# Nanobody design review: Carrier domain-containing protein

The target was a Carrier domain-containing protein from Pseudomonadota.

Target sequence: MSTQGLEVIYTAIDELNAQSDDAPIAKDPDTRLFGADGGIDSLALVNLVVALEQNIEDTLGKTVVLVHEDVMAMENNPFNTVATLAEYLNGVLAEA

Starting nanobody, numbered sequentially along the chain: EVQLVESGGGLVQAGGSLRLSCVASGIDIEYAWIAWYRQPPGNERDWVATIWLYVANYADSVKGRFTVSRDNAKNTLYLQMNSLEPEDTATYYCWDEWDEIWGQGTLVTVSS

A model of the two together, with the target as the first chain:
Amino acid sequence: MSTQGLEVIYTAIDELNAQSDDAPIAKDPDTRLFGADGGIDSLALVNLVVALEQNIEDTLGKTVVLVHEDVMAMENNPFNTVATLAEYLNGVLAEA
Amino acid sequence: EVQLVESGGGLVQAGGSLRLSCVASGIDIEYAWIAWYRQPPGNERDWVATIWLYVANYADSVKGRFTVSRDNAKNTLYLQMNSLEPEDTATYYCWDEWDEIWGQGTLVTVSS
């Protein structure tokens, strides 16, 4: 099981938590990201995605686009939890 | 507290055009994950299009004919429907994926 996606997510979460007065986003695979019922703020999710793309470019030298047409058509939203996002990132990073 | 109100439906001849509106309150449409669905008479709701941030995707049956756009100042999502066919007859709903909220719907009838 690759932890590369999870590590990238946790780094981005740390950055967002350092910049916000809001309740901190928990660094846990089960942390809900998407949705009003347990998820984070929708703007916070946008900022997380931006931070992920930037950090991947800065640390790994890879340019990725995490929000694209195929994501909009996916049956399972990859942004539901930290775990689903990590799995999605592992796939994206393997192809980039 | 979150509300979506659709409008702009009506009767139109095949080949015609309509623009639907979805006015949002309680959320910021600019950052929202919002979709259009439609429910043909006697059938299930079908996905039509989704927009999030700068990216949109469409069901194959409407690609090239329908376009989603936003007016952030009015907190409003639009569905521009061109080259309408009788098969496009349905009640059209906007859907806020984040809050799991449906609008009330607006009826579009396309006559042959």

Every structure here, and every gain, loss or neutral effect, was estimated by computation rather than measured.

## 1. N to G at position 57

The binder's N57, in CDR2, lay against target E69 and M72 and hydrogen-bonded to the E69 backbone. With glycine there, predicted recognition improved, and this variant became the current lead.

G57 only grazed those residues. The binder's framework W47 reached M72, while its Y31, W52 and V55 lost contact with target V46, F79 and E69, respectively. Room beside this target helix may have mattered more than the hydrogen bond.

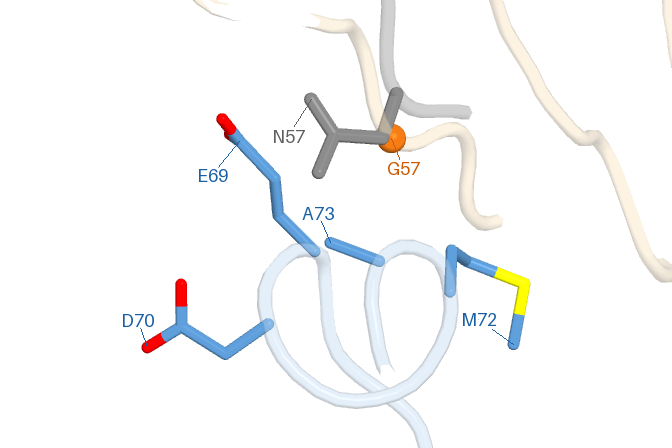
N to G at position 57 near target E69, M72 and A73, with the old side chain gray, the new one orange and target residues blue. The close-ups each come from a single predicted structure, whose polar contacts are dashed; the discussion ignores those that don't recur across predictions.

## 2. D to I at position 28, V to A at position 55

The binder's D28, in CDR1, had no steady contact, while V55, in CDR2, touched target V67 and H68. Relative to the current lead, the pair was predicted to bind better and was carried forward.

I28 stayed clear of the target, and A55 kept valine's contacts. Binder Y54 gained a hydrogen bond to target E53, Y31 regained V46 and W52 regained F79, though W47 left M72 and W52 left V46. Alanine may have let CDR2 settle differently, but neither mutation was tested alone.

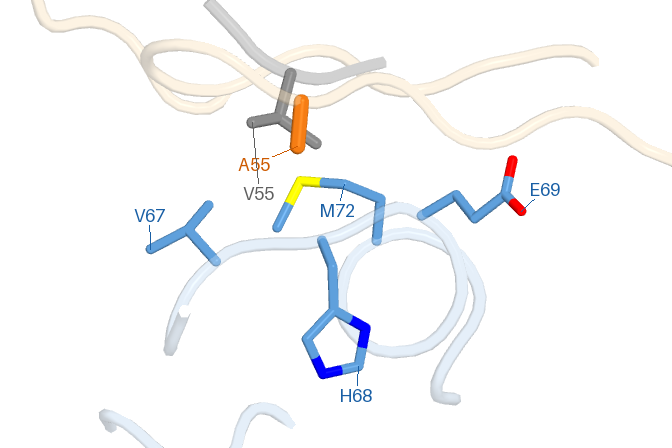
V to A at position 55, with target V67, H68, E69 and M72.

## 3. G to L at position 57

The binder's G57 only brushed target E69 and M72. Leucine was computed to be highly unfavorable and was dropped.

L57 pressed against E69, M72 and A73, but binder W33, W47 and W52 lost target F79, A73 and V49, respectively. The added bulk probably pushed these tryptophans out of place.

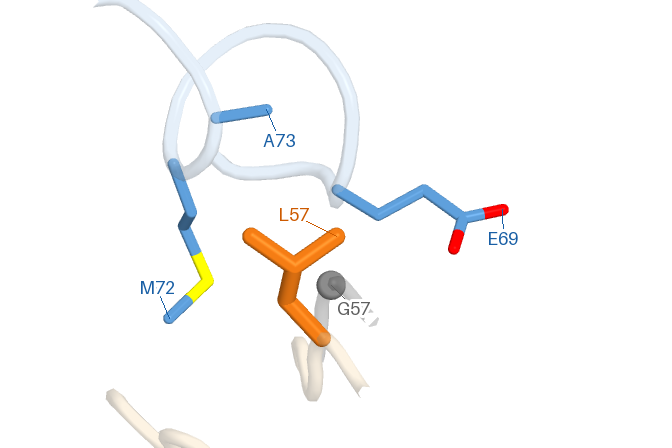
G to L at position 57, with target E69, M72 and A73.

## 4. T to I at position 50

The binder's T50, in CDR2, rested on target M72. Predicted affinity with isoleucine turned out lower, so threonine stayed.

I50 still touched M72, and the contacts did not explain the decline. The space may have been too tight for a larger side chain.

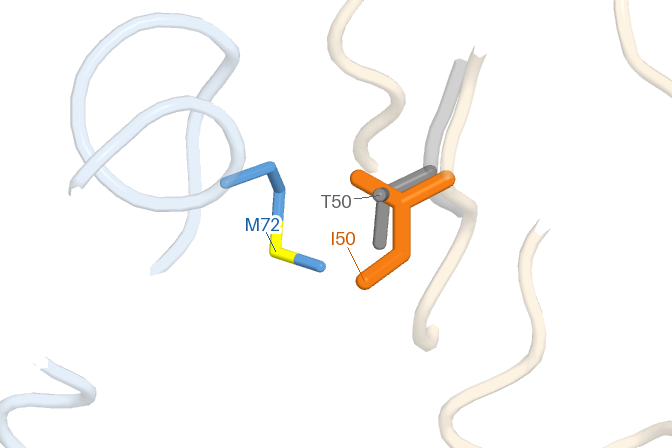
T to I at position 50, with target M72.

## 5. W to T at position 33

The binder's W33, in CDR1, met target F34, M72, N77 and F79. With threonine, predicted recognition deteriorated sharply, and the current lead stood.

The variant could not be placed reliably on the target. Threonine was probably too short to span the aromatic and methionine side chains that the indole ring had covered.

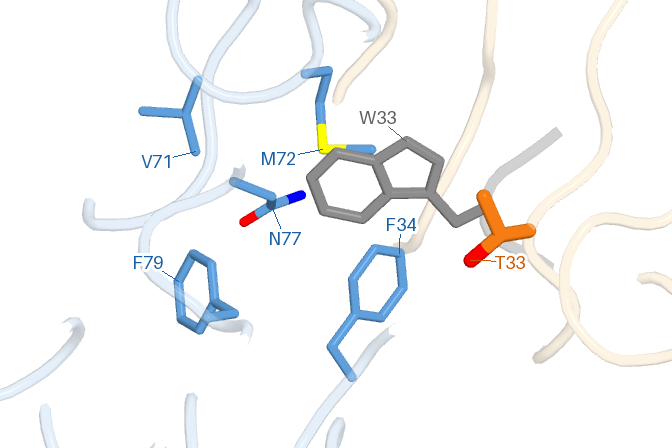
W to T at position 33, with target F34, M72, N77 and F79.

## 6. Y to R at position 54, W to Q at position 98

The binder's Y54, in CDR2, hydrogen-bonded to target E53 and touched V65 and V67. Its W98, in CDR3, covered target F34, G35, A36, I40, D41, S42 and L45, with a backbone hydrogen bond to A36. This variant was predicted to bind worse than the current lead and was set aside.

R54 made no steady contact, and Q98 kept only F34 and the backbone bond. Binder L53 gained target V67, while W33 lost F79. Losing tryptophan's broad surface was a plausible cause, though the pairing left this uncertain.

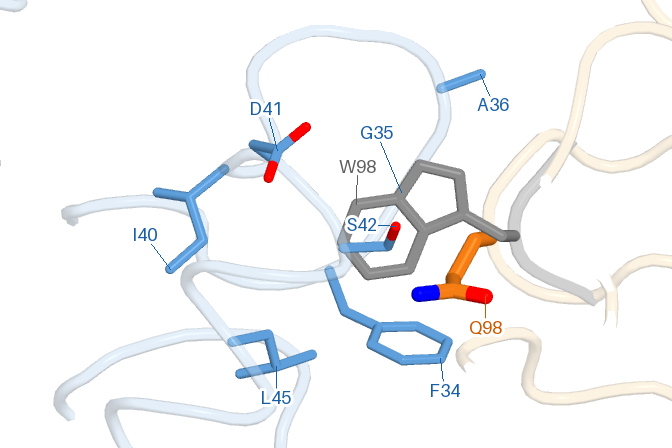
W to Q at position 98, with target F34, A36, I40 and L45.

## 7. W to D at position 52

The binder's W52, in CDR2, sat among target L45, V49, V67, M72 and F79. Aspartate was strongly unfavorable in the prediction and was not kept.

No dependable binding arrangement emerged. The mutation probably both emptied a hydrophobic hollow and introduced a charge with no partner.

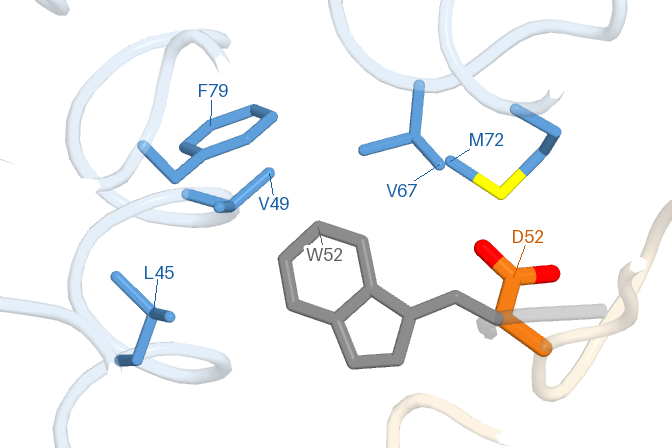
W to D at position 52, laid onto the earlier design's pose, with target L45, V49, V67, M72 and F79.

## 8. Y to R at position 54, E to N at position 97

The binder's Y54 contacted target E53, V65 and V67, and its E97, in CDR3, leaned on F34. Computed affinity after these mutations was lower, and neither was adopted.

R54 formed a salt bridge with target E53 but left the valines. N97 still touched F34, and binder W52 lost V49. The bridge may not have repaid the lost nonpolar contact, or asparagine may have carried its own cost.

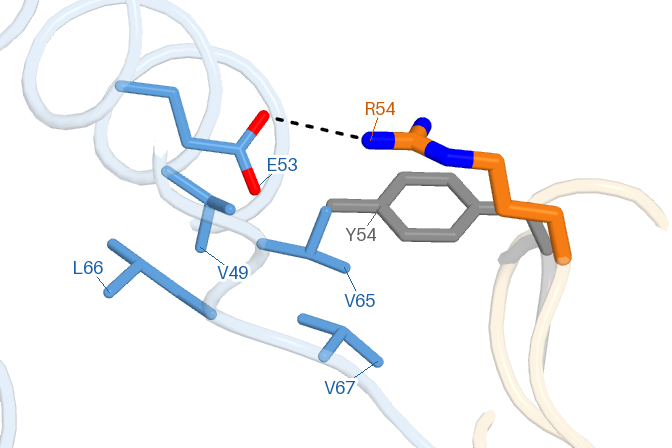
Y to R at position 54, with target E53, V65 and V67.

## 9. I to M at position 51, A to Y at position 56

In the binder's CDR2, I51 skimmed target M72, and A56 skimmed E69 and M72. With both replaced, predicted recognition fell steeply, so the current lead remained.

The new residues were just as peripheral. Binder W47 gained M72 and W52 lost V49, which hardly explained so large a drop. Either mutation might have altered the shape of CDR2.

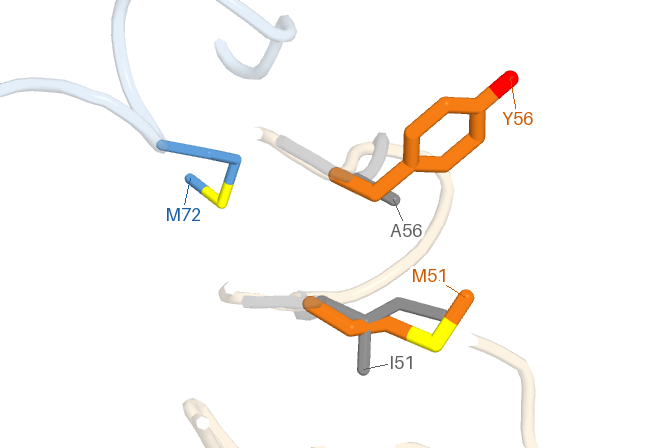
I to M at position 51 and A to Y at position 56, with target M72.

## 10. T to E at position 50

The binder's T50 lay against target M72. Relative to the current lead, the glutamate variant was expected to bind far worse and was discarded.

Its position on the target was unresolved. Like isoleucine, glutamate added bulk, and it probably also buried a charge against methionine.

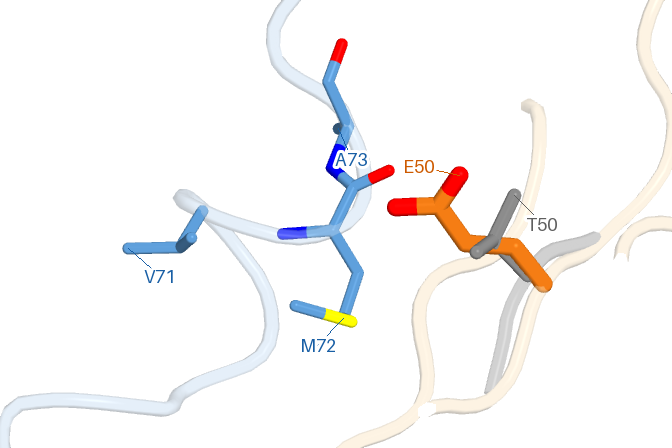
T to E at position 50, laid onto the earlier design's pose, with target V71, M72 and A73.

## 11. T to F at position 50, W to F at position 52

The binder's T50 and W52 shared target M72, and W52 also reached L45, V49, V67 and F79. The phenylalanine pair was modelled as very unfavorable and was dropped.

No convincing complex resulted. F50 may have crowded M72, or F52 may have underfilled the hollow; the variant could not separate these possibilities.

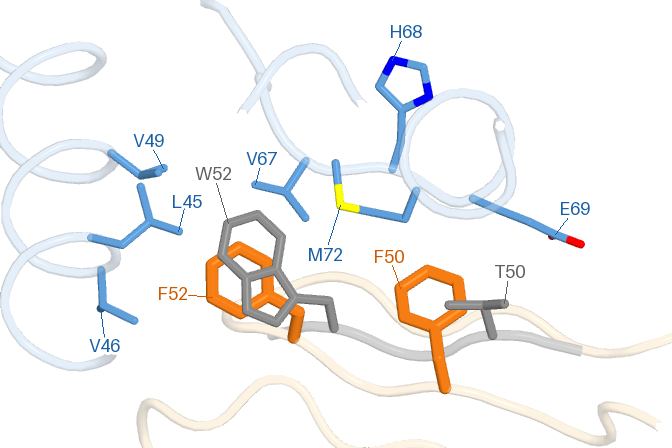
T to F at position 50 and W to F at position 52, with target L45, V49, V67 and M72.

## 12. G to R at position 57

The binder's G57 made only glancing contact with target E69 and M72. Predicted affinity with arginine came out much lower, and glycine was retained.

R57 lay along E69, M72 and A73 without forming a salt bridge. The binder's tryptophans lost the same contacts as with leucine, which pointed to size as the problem.

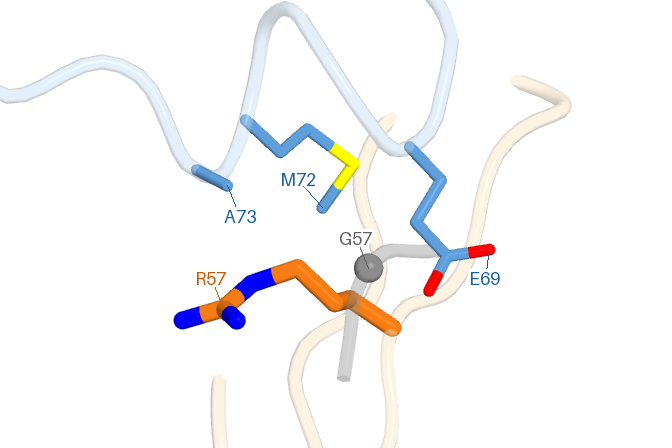
G to R at position 57, with target E69, M72 and A73.

## 13. L to M at position 53

The binder's L53, in CDR2, touched target V46. With methionine, predicted recognition improved, making this variant the current lead.

M53 reached both V46 and V49. Binder W47 regained M72, and Y54 added close contact with target E53 and a hydrogen bond to the V67 backbone. The longer, unbranched side chain probably followed the hydrophobic helix face more closely.

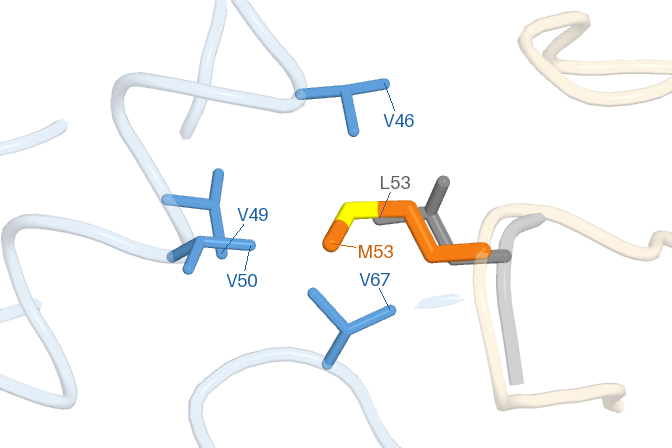
L to M at position 53, with target V46, V49, V50 and V67.

## 14. I to V at position 29

The binder's I29, in CDR1, had no lasting contact with the target. The valine variant was predicted to bind about as well as the current lead, which stayed in place.

V29 also remained off the interface, so trimming one carbon probably changed little.

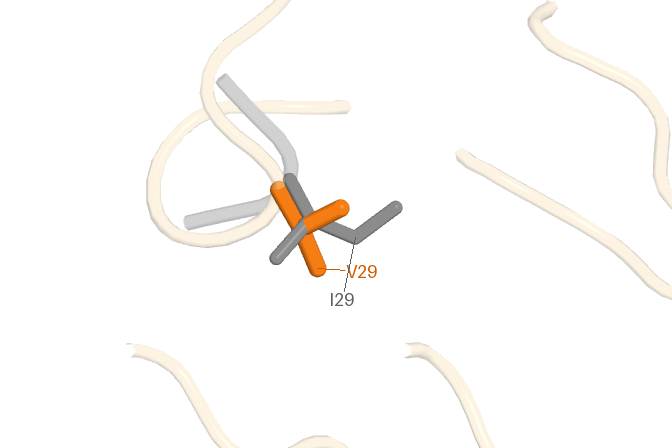
I to V at position 29, with no target residue close enough to be drawn.

## 15. M to E at position 53

The binder's M53 rested on target V46 and V49. Glutamate was computed to be severely unfavorable and was not adopted.

The variant found no reliable placement. A carboxylate probably suited these valines poorly, unlike leucine or methionine, and the target's own E53 may have repelled it.

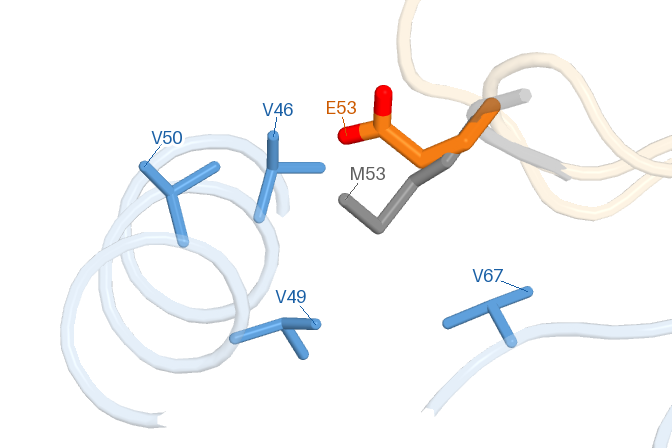
M to E at position 53, laid onto the earlier design's pose, with target V46, V49, V50 and V67.

## 16. A to G at position 55

The binder's A55 nestled against target V67 and H68. Expected affinity with glycine was far lower, so alanine stayed.

The prediction did not settle on a complex. Valine and alanine had both supplied nonpolar contact here, whereas glycine removed it and may have loosened the loop.

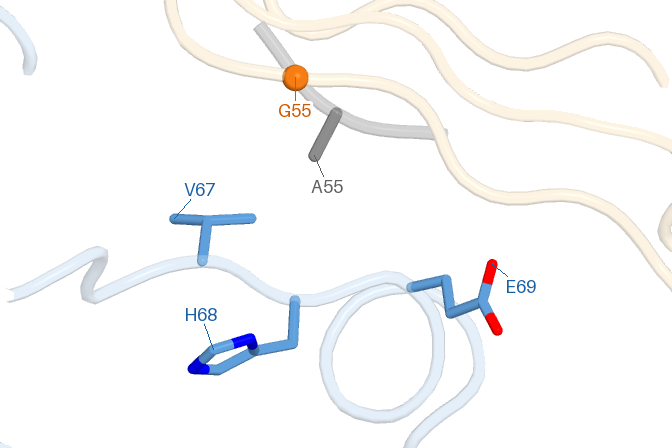
A to G at position 55, with target V67, H68 and E69.

## 17. Y to R at position 54

The binder's Y54 touched target E53, V65 and V67, hydrogen-bonding to E53 and the V67 backbone. With arginine alone, predicted recognition continued essentially unaltered, and the current lead was kept.

R54 traded those contacts for a salt bridge with target E53, apparently an even exchange. This suggested that the accompanying mutations at 98 and 97 had caused the declines in variants 6 and 8, although those came from an earlier lead.

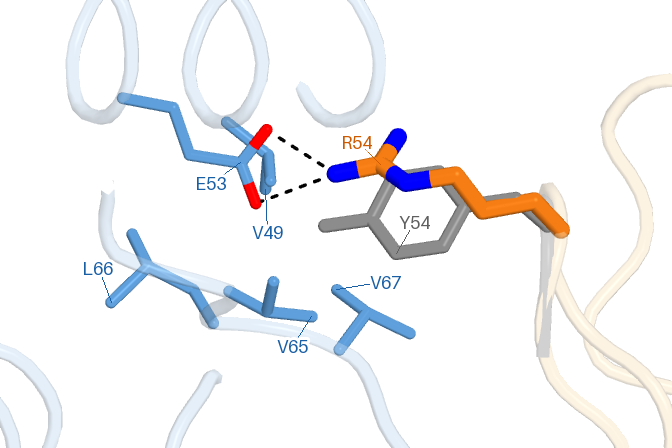
Y to R at position 54, with target E53, V65 and V67.

## 18. A to N at position 55, W to V at position 98

The binder's A55 touched target V67 and H68, while W98 stretched from the F34 loop to L45. Relative to the current lead, the pair was predicted to bind worse and was set aside.

N55 hydrogen-bonded to the V67 backbone, and V98 kept only F34, with a backbone bond now to G35. Binder W33 and W52 both lost M72, and W52 also lost L45. W33 gained L45 and V67, and Y31 gained S42. The binder appeared to have shifted, and either mutation could have been responsible.

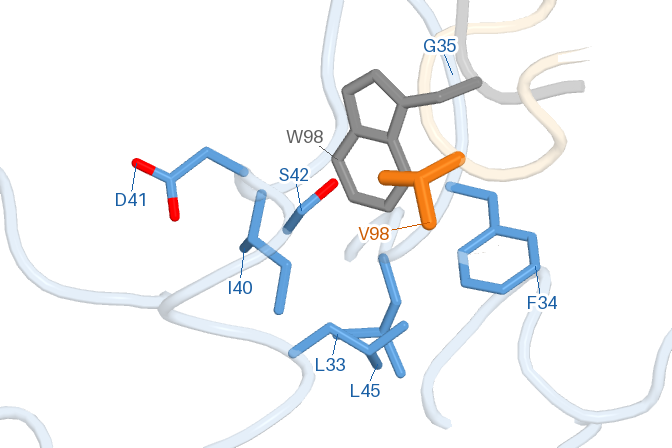
W to V at position 98, with target F34, G35, I40 and L45.

## 19. Y to T at position 54, E to T at position 97

The binder's Y54 engaged target E53, V65 and V67, and E97 touched F34. The threonine pair was unfavorable in the prediction and was not carried forward.

T54 made no steady contact, T97 kept F34, and binder W47 lost M72. Threonine was probably too short to reach target E53 as tyrosine or arginine could, though position 97 may also have contributed.

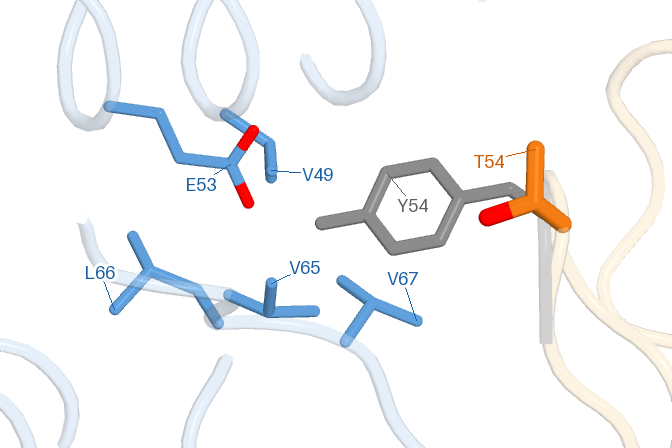
Y to T at position 54, with target E53, V65 and V67.

## The final design and what the target favors

Variant 13 was the best overall, carrying D to I at position 28, L to M at position 53, V to A at position 55 and N to G at position 57. It was predicted to bind far better than the start. Its modelled interface, of moderate confidence, also included a salt bridge from the binder's framework K63 to target E69.

Final sequence: EVQLVESGGGLVQAGGSLRLSCVASGIIIEYAWIAWYRQPPGNERDWVATIWMYAAGYADSVKGRFTVSRDNAKNTLYLQMNSLEPEDTATYYCWDEWDEIWGQGTLVTVSS

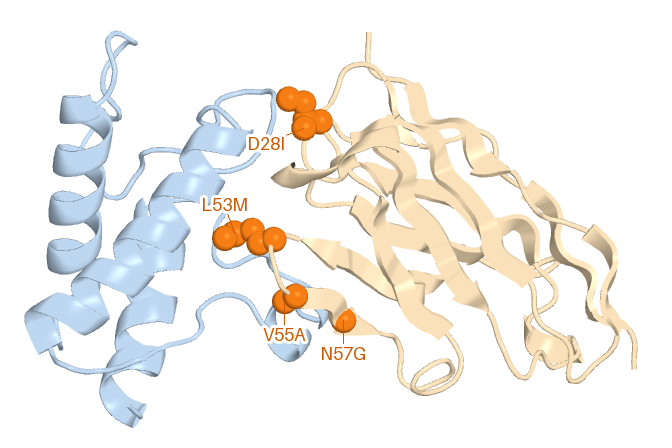
The final complex, with the target pale blue, the binder pale orange and the side chains that differ from the start as orange spheres.

The predictions favored a hydrophobic interface built on the binder's tryptophans: W33 across target F34, M72 and F79, W52 among L45, V49, V67 and M72, and probably W98 along the F34 loop, though it was never changed alone.

Around these, the binder did best with small threonine at 50, flexible nonpolar methionine at 53, alanine at 55 and glycine at 57. Position 54 accepted tyrosine or arginine, both long enough to reach target E53.

The predictions argued against acidic residues at binder positions 50, 52 and 53, added bulk at 50 or 57, glycine at 55 and small replacements for those tryptophans. Extra contacts at one position were no advantage when they came at the expense of the tryptophans' fit.